# Minibinder variants against a DUF3299 domain-containing protein

The target is a DUF3299 domain-containing protein from Bacteroidota.

Target sequence: MRKKIIILLIFCLAQNVVSQGFEAKNITWSDLKDVRFKKRLNIDVGMFFLYPTFGPKVTALDGQEIMIKGYTIPIDTEGTFVVSQYPMAMCFFCGKAGPESMMQLNFNKKQRFKTDEIHSFKGKFRLNPDNVNELNYILEEAILIN

Starting binder: GLHIKQNGDQIFVLISVRLGKGKDYKLSEENLPEVLKVAAEALEKMKKVIEEIRREFKKRGGKAVVKYQEVQIREEDGKVVVHVFAALKIVKQ

Here is the predicted structure of the unmutated complex.
Amino acid sequence: MRKKIIILLIFCLAQNVVSQGFEAKNITWSDLKDVRFKKRLNIDVGMFFLYPTFGPKVTALDGQEIMIKGYTIPIDTEGTFVVSQYPMAMCFFCGKAGPESMMQLNFNKKQRFKTDEIHSFKGKFRLNPDNVNELNYILEEAILIN
Amino acid sequence: GLHIKQNGDQIFVLISVRLGKGKDYKLSEENLPEVLKVAAEALEKMKKVIEEIRREFKKRGGKAVVKYQEVQIREEDGKVVVHVFAALKIVKQ
Repeated sequence: MRKKIIILLIFCLAQNVVSQGFEAKNITWSDLKDVRFKKRLNIDVGMFFLYPTFGPKVTALDGQEIMIKGYTIPIDTEGTFVVSQYPMAMCFFCGKAGPESMMQLNFNKKQRFKTDEIHSFKGKFRLNPDNVNELNYILEEAILIN
Repeated sequence: GLHIKQNGDQIFVLISVRLGKGKDYKLSEENLPEVLKVAAEALEKMKKVIEEIRREFKKRGGKAVVKYQEVQIREEDGKVVVHVFAALKIVKQ
């Protein structure tokens, strides 16, 4: 009897925390500009990479459920996409955009998009300060909203 | 223009070519052969750029793998623009 009551209370508390923690915050690309980049040598790879120092606005978003709108750009033929502040032709290429203008989308299910389709995506926001195999902003368990 | 950007193990390459050299130039049936010729030339330039990137990373014991390529033909500011895009990934050998 007492053990069952304790389990139910823990379940109710966990359910409330999960509900509050998974409501998506609608963010803009301006919210993601609170970051600085420095070029540093990665000894393991033997190449220079840009490494971020995330500011407090961006750090506060880490681990939160967010929603963001942008241009959808394929980066491989295996279903990896980024959402970008700018269309593909302007993503890095006019000197107006850096790595903060892109977010990697990690979907649980295979997706298809034409390049530069404008969509909103929801998922768990994750900061990547140092893994060179990923972009610096990542949306985990991404879901197409529209 | 030619733009090359790297973020982590990802390399992005864009080649953009504007047609019309100082006058308005719209996409039409009459100019489509010229537009396609420019696109083919831009694709050949992309091939050379990719091979140059591959040679550079081979010197470092690595390999650059093409993950995605695309050609866009668009009208921008009264001119036809050809964009050739490639995404590459660096892999360790």

All structures and binding effects described here are computed, and none comes from a laboratory measurement.

## Across the binder's sheet

Design 1. The N7Q form of the binder is predicted to grip the target far more tightly than the start. On strand 1, N7 only grazes the target's P99, L135 and N136. Q7 rests against P99 and L135 and hydrogen-bonds to the target's N136 and L50 backbone. Glutamine carries the same amide one methylene farther out, so the gain probably comes from reach. This design becomes the current lead.

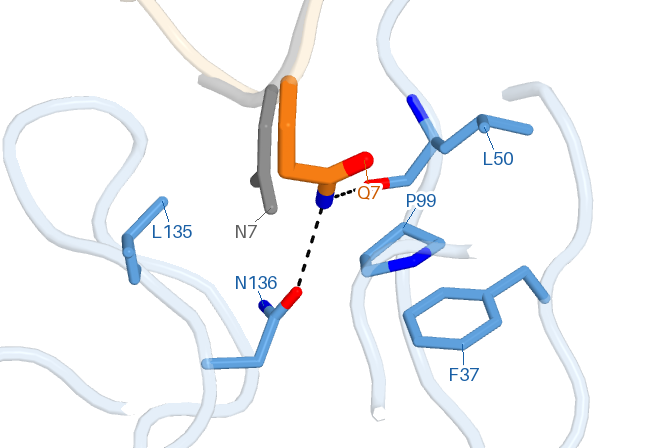
N7Q near target L50, P99, L135 and N136, with the old side chain in gray, the new one in orange and target residues in blue. The close-ups each come from a single predicted structure, whose polar contacts are dashed; a bond that most other predictions lack is treated as absent in the text.

Design 2. The model suggests that R74L/A87L leaves affinity lower than that of the current lead. On strand 3, R74 forms a salt bridge with the target's D116, whereas L74 finds no lasting partner. On strand 4, L87 touches target I75 just as alanine does. Elsewhere, binder Y68 loses target I75 and binder Q6 picks up target F49. The missing charge pair is a plausible cause, though the added bulk at 87 may also matter. Neither substitution is kept.

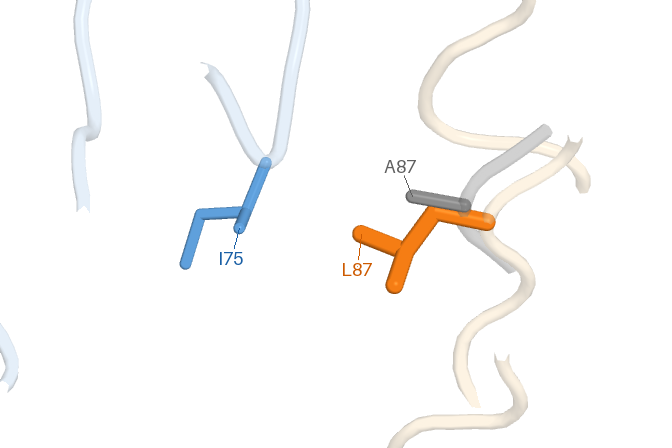
A87L beside target I75.

Design 3. If we introduce K5V/L14I/Y68I, we expect much looser binding. In the current lead, K5 lies against target F92 and L14 against target A89 and F93, while Y68 covers target P74, I75 and D76 and hydrogen-bonds to T115. The variant cannot be placed reliably on the target, so its contacts are unknown. The new side chains all branch close to the backbone and may fail to span the same surface. The set is dropped.

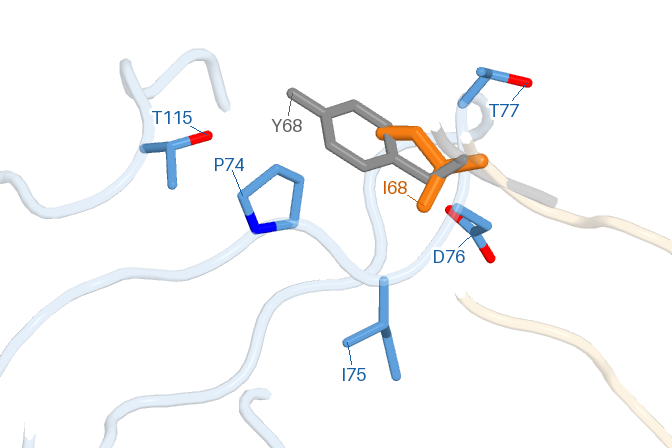
Y68I with target P74, I75, D76 and T115.

Design 4. The K5L/Q72W form is modelled as gripping the target less tightly. L5 keeps lysine's contact with target F92 and adds F93, while tryptophan at 72, on strand 3, trades target M88 for T115. Binder Q7 now meets target G98 and M102, giving up L135 and its hydrogen bonds to L50 and N136. That disturbance may outweigh the new hydrophobic contact, and the current lead stands.

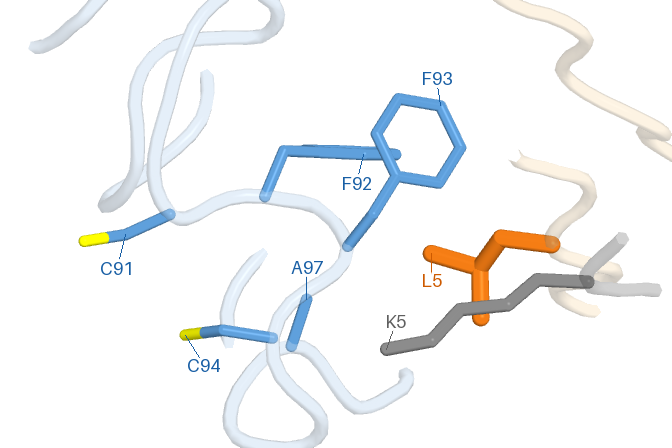
K5L beside target F92, F93 and their neighbours.

Design 5. The model puts the affinity of E70L/R74Q/I90E far below that of the current lead. The substitutions remove the E70 side chain that hydrogen-bonds to target T115 and the R74 charge that pairs with target D116. They also put a carboxylate where I90, on strand 4, meets the target's nonpolar M47. Any of these could be costly, but there is no trustworthy model of the complex to separate them. None carries forward.

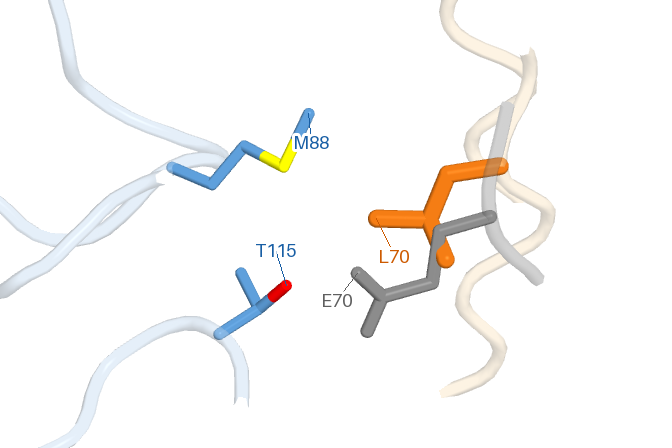
E70L near target M88 and T115.

Design 6. With Q7R/Y68Q/I90K, the prediction is much looser binding. The binder gives up the Q7 amide that bonds to target L50 and N136, the Y68 ring over target P74 to D76, and the I90 contact with target M47. Again, no dependable bound arrangement emerges. Arginine may fit poorly in the amide's place, and the other replacements bring polar groups to positions that make nonpolar contacts. The current lead still carries only N7Q.

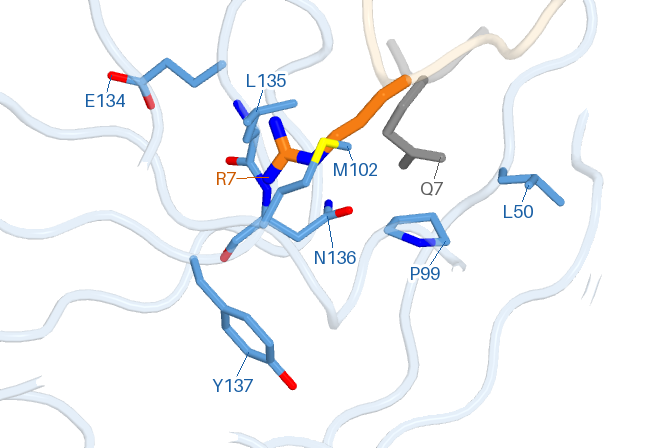
Q7R, overlaid on the earlier design's pose, among target L50, P99, L135 and N136.

## Strand 2 and the loop before it

Design 7. The F12V/K67F/R74G form is predicted to hold the target far less tightly. In the current lead, F12 on strand 2 touches target I75 and F92, K67 on strand 3 lies along target D76 and pairs its backbone with T77, and R74 bridges to target D116. The variant's position is too uncertain to read contacts from. Losing both the ring at 12 and the salt bridge could account for the result, but the substitutions are not tested separately. All are set aside.

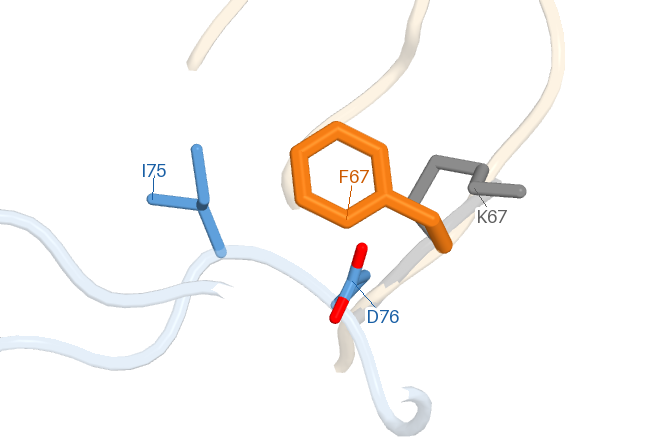
K67F, overlaid on the earlier design's pose, next to target I75 and D76.

Design 8. The model suggests that D9S/Q10W leaves affinity higher than before. In the loop, S9 retains aspartate's backbone pairing with target V132 and its hydrogen bond to N133, and exchanges close packing against those residues for a further hydrogen bond to the V132 backbone. On strand 2, W10 settles against target I75, which Q10 scarcely reaches. Binder K89 also gains target N133, while binder Y68 loses its bond to target T115. Either the compact hydroxyl or the broad indole could supply the gain. Both join N7Q in the current lead.

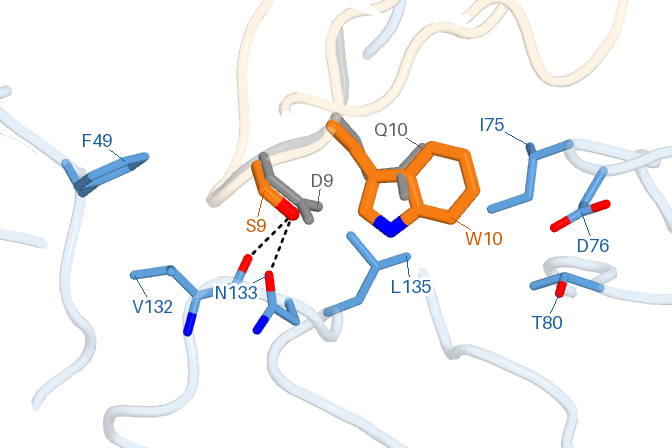
D9S/Q10W with target I75, V132 and N133.

Design 9. If we introduce F12I, the expected result is looser binding. In the current lead, F12 spans the target's I75, F92 and F93, but I12 reaches only F93. Since isoleucine is also hydrophobic, this patch appears to need the breadth or flat shape of the ring. F12 stays.

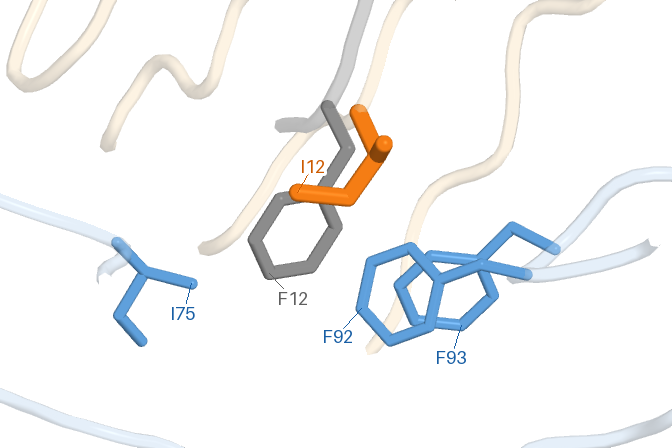
F12I facing target I75, F92 and F93.

Design 10. The F12D form has a weaker predicted grip than the current lead. Of phenylalanine's contacts with target I75, F92 and F93, aspartate retains only a faint brush with F92. A short, charged side chain probably leaves this nonpolar surface poorly covered. The substitution is not kept.

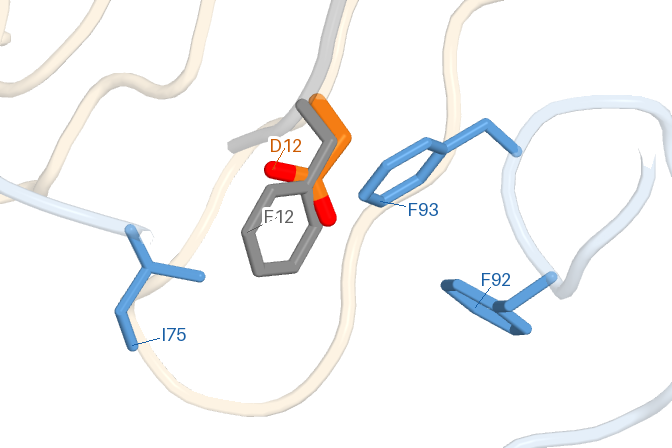
F12D facing target I75, F92 and F93.

## Along strand 3

Design 11. The model suggests that E70T leaves affinity about where it was. E70 touches and hydrogen-bonds to target T115, whereas T70 leans on target M88, and binder Q72 gains a hydrogen bond to target D116. The new interactions may simply offset the old ones. The current lead keeps E70.

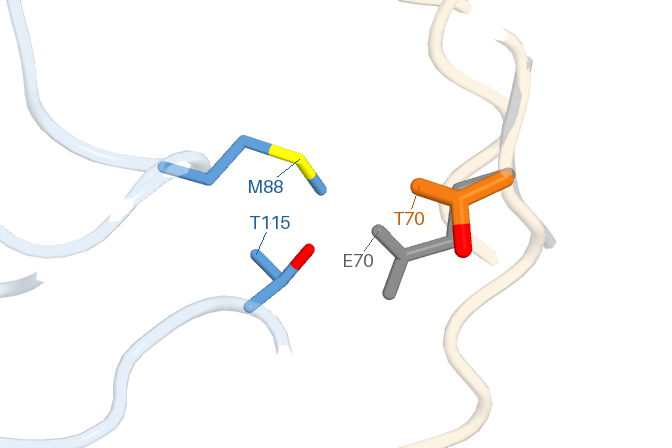
E70T near target M88 and T115.

Design 12. If we introduce G62L/K67L/Q72L, we expect tighter binding. G62 has no persistent contact, but L62 reaches the target's V45 and M47. L67 does what lysine does, lying against target D76 and pairing with the T77 backbone. L72 keeps glutamine's contact with target M88 and adds T115, and binder L14 shifts from target A89 to M88. Wider nonpolar coverage is a likely explanation, although no single leucine can be credited. All three enter the current lead.

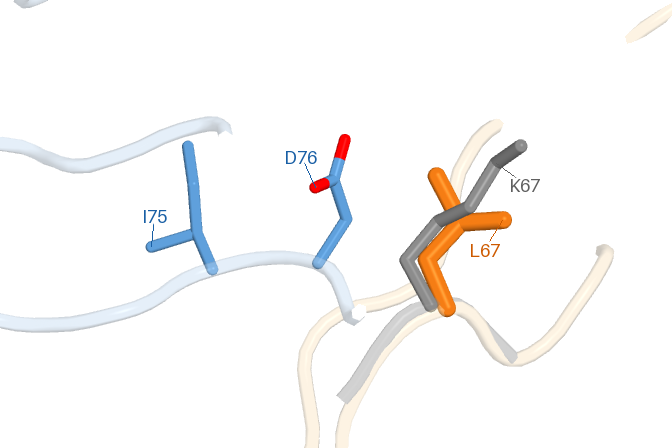
K67L next to target I75 and D76.

## Around the target's F92 to C94 loop

Design 13. The H3L/F12M form is predicted to grip the target far less tightly. In the current lead, H3 on strand 1 touches target C94 and hydrogen-bonds to its backbone. Leucine's side chain cannot make that bond and sits against target F92 and F93 instead. M12 keeps target F92 but loses I75 and F93. Among other shifts, binder Q7 loses its bond to target L50, while binder K5 gains one to target A97. The cost seems to be spread over polar and nonpolar contacts, and the pair is dropped.

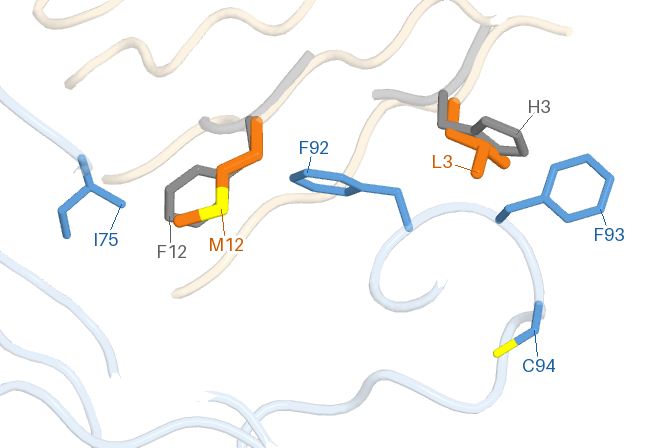
H3L/F12M with target I75, F92, F93 and C94.

Design 14. The model gives H3L/I90Y lower affinity than the current lead. Here L3 stays against target C94, but without histidine's hydrogen bond. Y90 meets target V45 and F49 in place of the M47 that isoleucine touches. Binder L62 also loses M47, although binder R60 gains it. The missing bond, the rearrangement around M47 or both may be responsible. The current lead is unchanged.

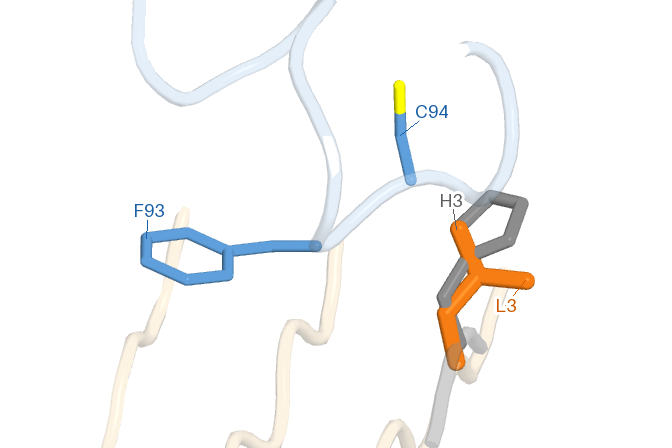
H3L beside target F93 and C94.

Design 15. With F85D, the computed outcome is looser binding. On strand 4, F85 contacts target M88 and F93, while D85 retains only M88. The effect extends to strand 1, where H3 leaves target C94 for F93, and K5 exchanges target G95 for a hydrogen bond to the A97 backbone. The ring probably fills a hydrophobic space that a small carboxylate cannot. F85 stays.

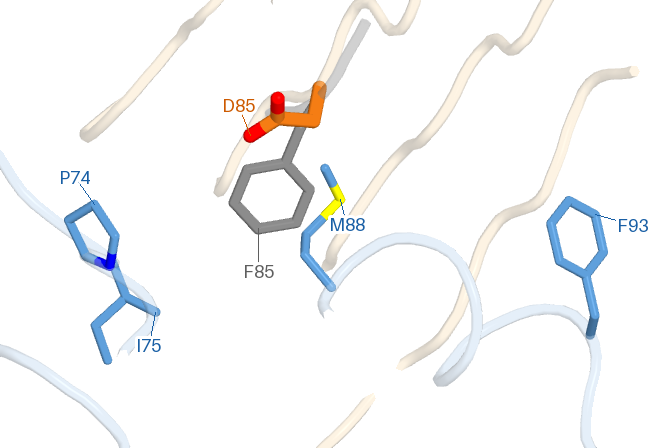
F85D among target P74, I75, M88 and F93.

Design 16. The H3N/L14H/K48E form is modelled as holding the target less tightly. N3 preserves histidine's contact and hydrogen bond with target C94. H14 keeps C94 but loses leucine's contact with target M88, and position 48, on the binder's helix, has no stable contact in either form. Binder K5 also loses target F93, and binder R74 loses its bond to the target's T115 backbone and its close packing with D116. A more polar residue at 14 is one possible cause, but it is not isolated. The set is not kept.

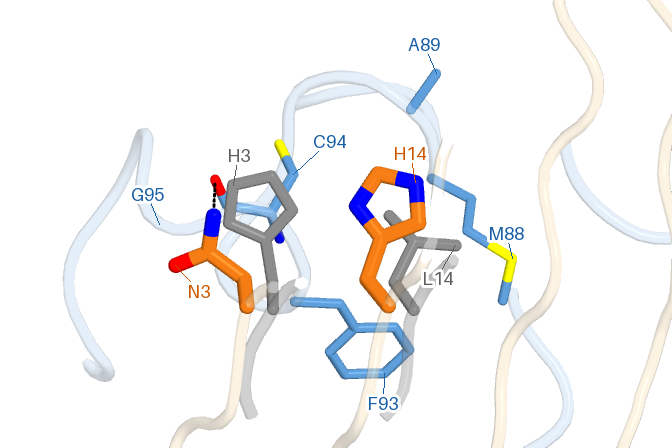
H3N/L14H near target M88, A89, F93 and C94.

## The whole interface

Design 12 ranks best overall. It carries N7Q/D9S/Q10W/G62L/K67L/Q72L, its interface is modelled with confidence, and its predicted binding is far stronger than that of the start.

Final binder: GLHIKQQGSWIFVLISVRLGKGKDYKLSEENLPEVLKVAAEALEKMKKVIEEIRREFKKRGLKAVVLYQEVLIREEDGKVVVHVFAALKIVKQ

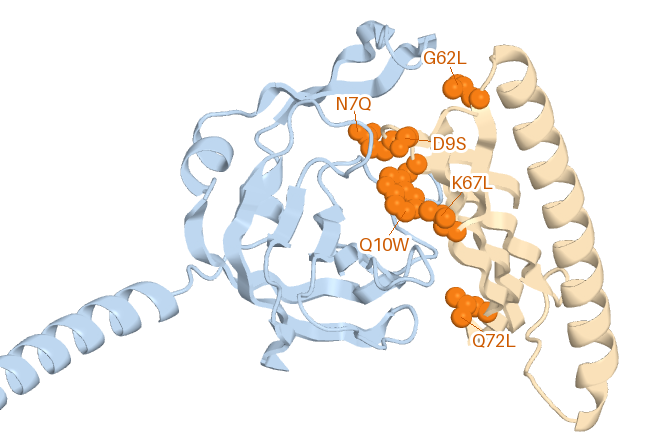
The final complex, with the target in pale blue, the binder in pale orange and side chains that differ from the start as orange spheres.

The predictions favor a sheet that covers the target's I75, M88, F92 and F93 with hydrophobic side chains and places polar groups around them. Single substitutions give the clearest support to phenylalanine at binder positions 12 and 85, and to glutamine at 7, long enough to reach target L50 and N136. Position 70 accepts glutamate or threonine about equally.

Evidence from grouped substitutions is less specific. It favors serine at binder position 9 with tryptophan at 10, and leucines together at 62, 67 and 72. It also supports keeping a hydrogen-bonding side chain at 3 for target C94, leucine at 14 for target M88, tyrosine at 68 over target P74 to D76, arginine at 74 for target D116, and isoleucine at 90 for target M47.

The predictions argue against smaller or charged replacements for the binder's central phenylalanines, and against combinations that remove the salt bridge, put a charge at position 90, or add hydrophobic contact at the expense of the hydrogen bonds made by binder H3 and Q7.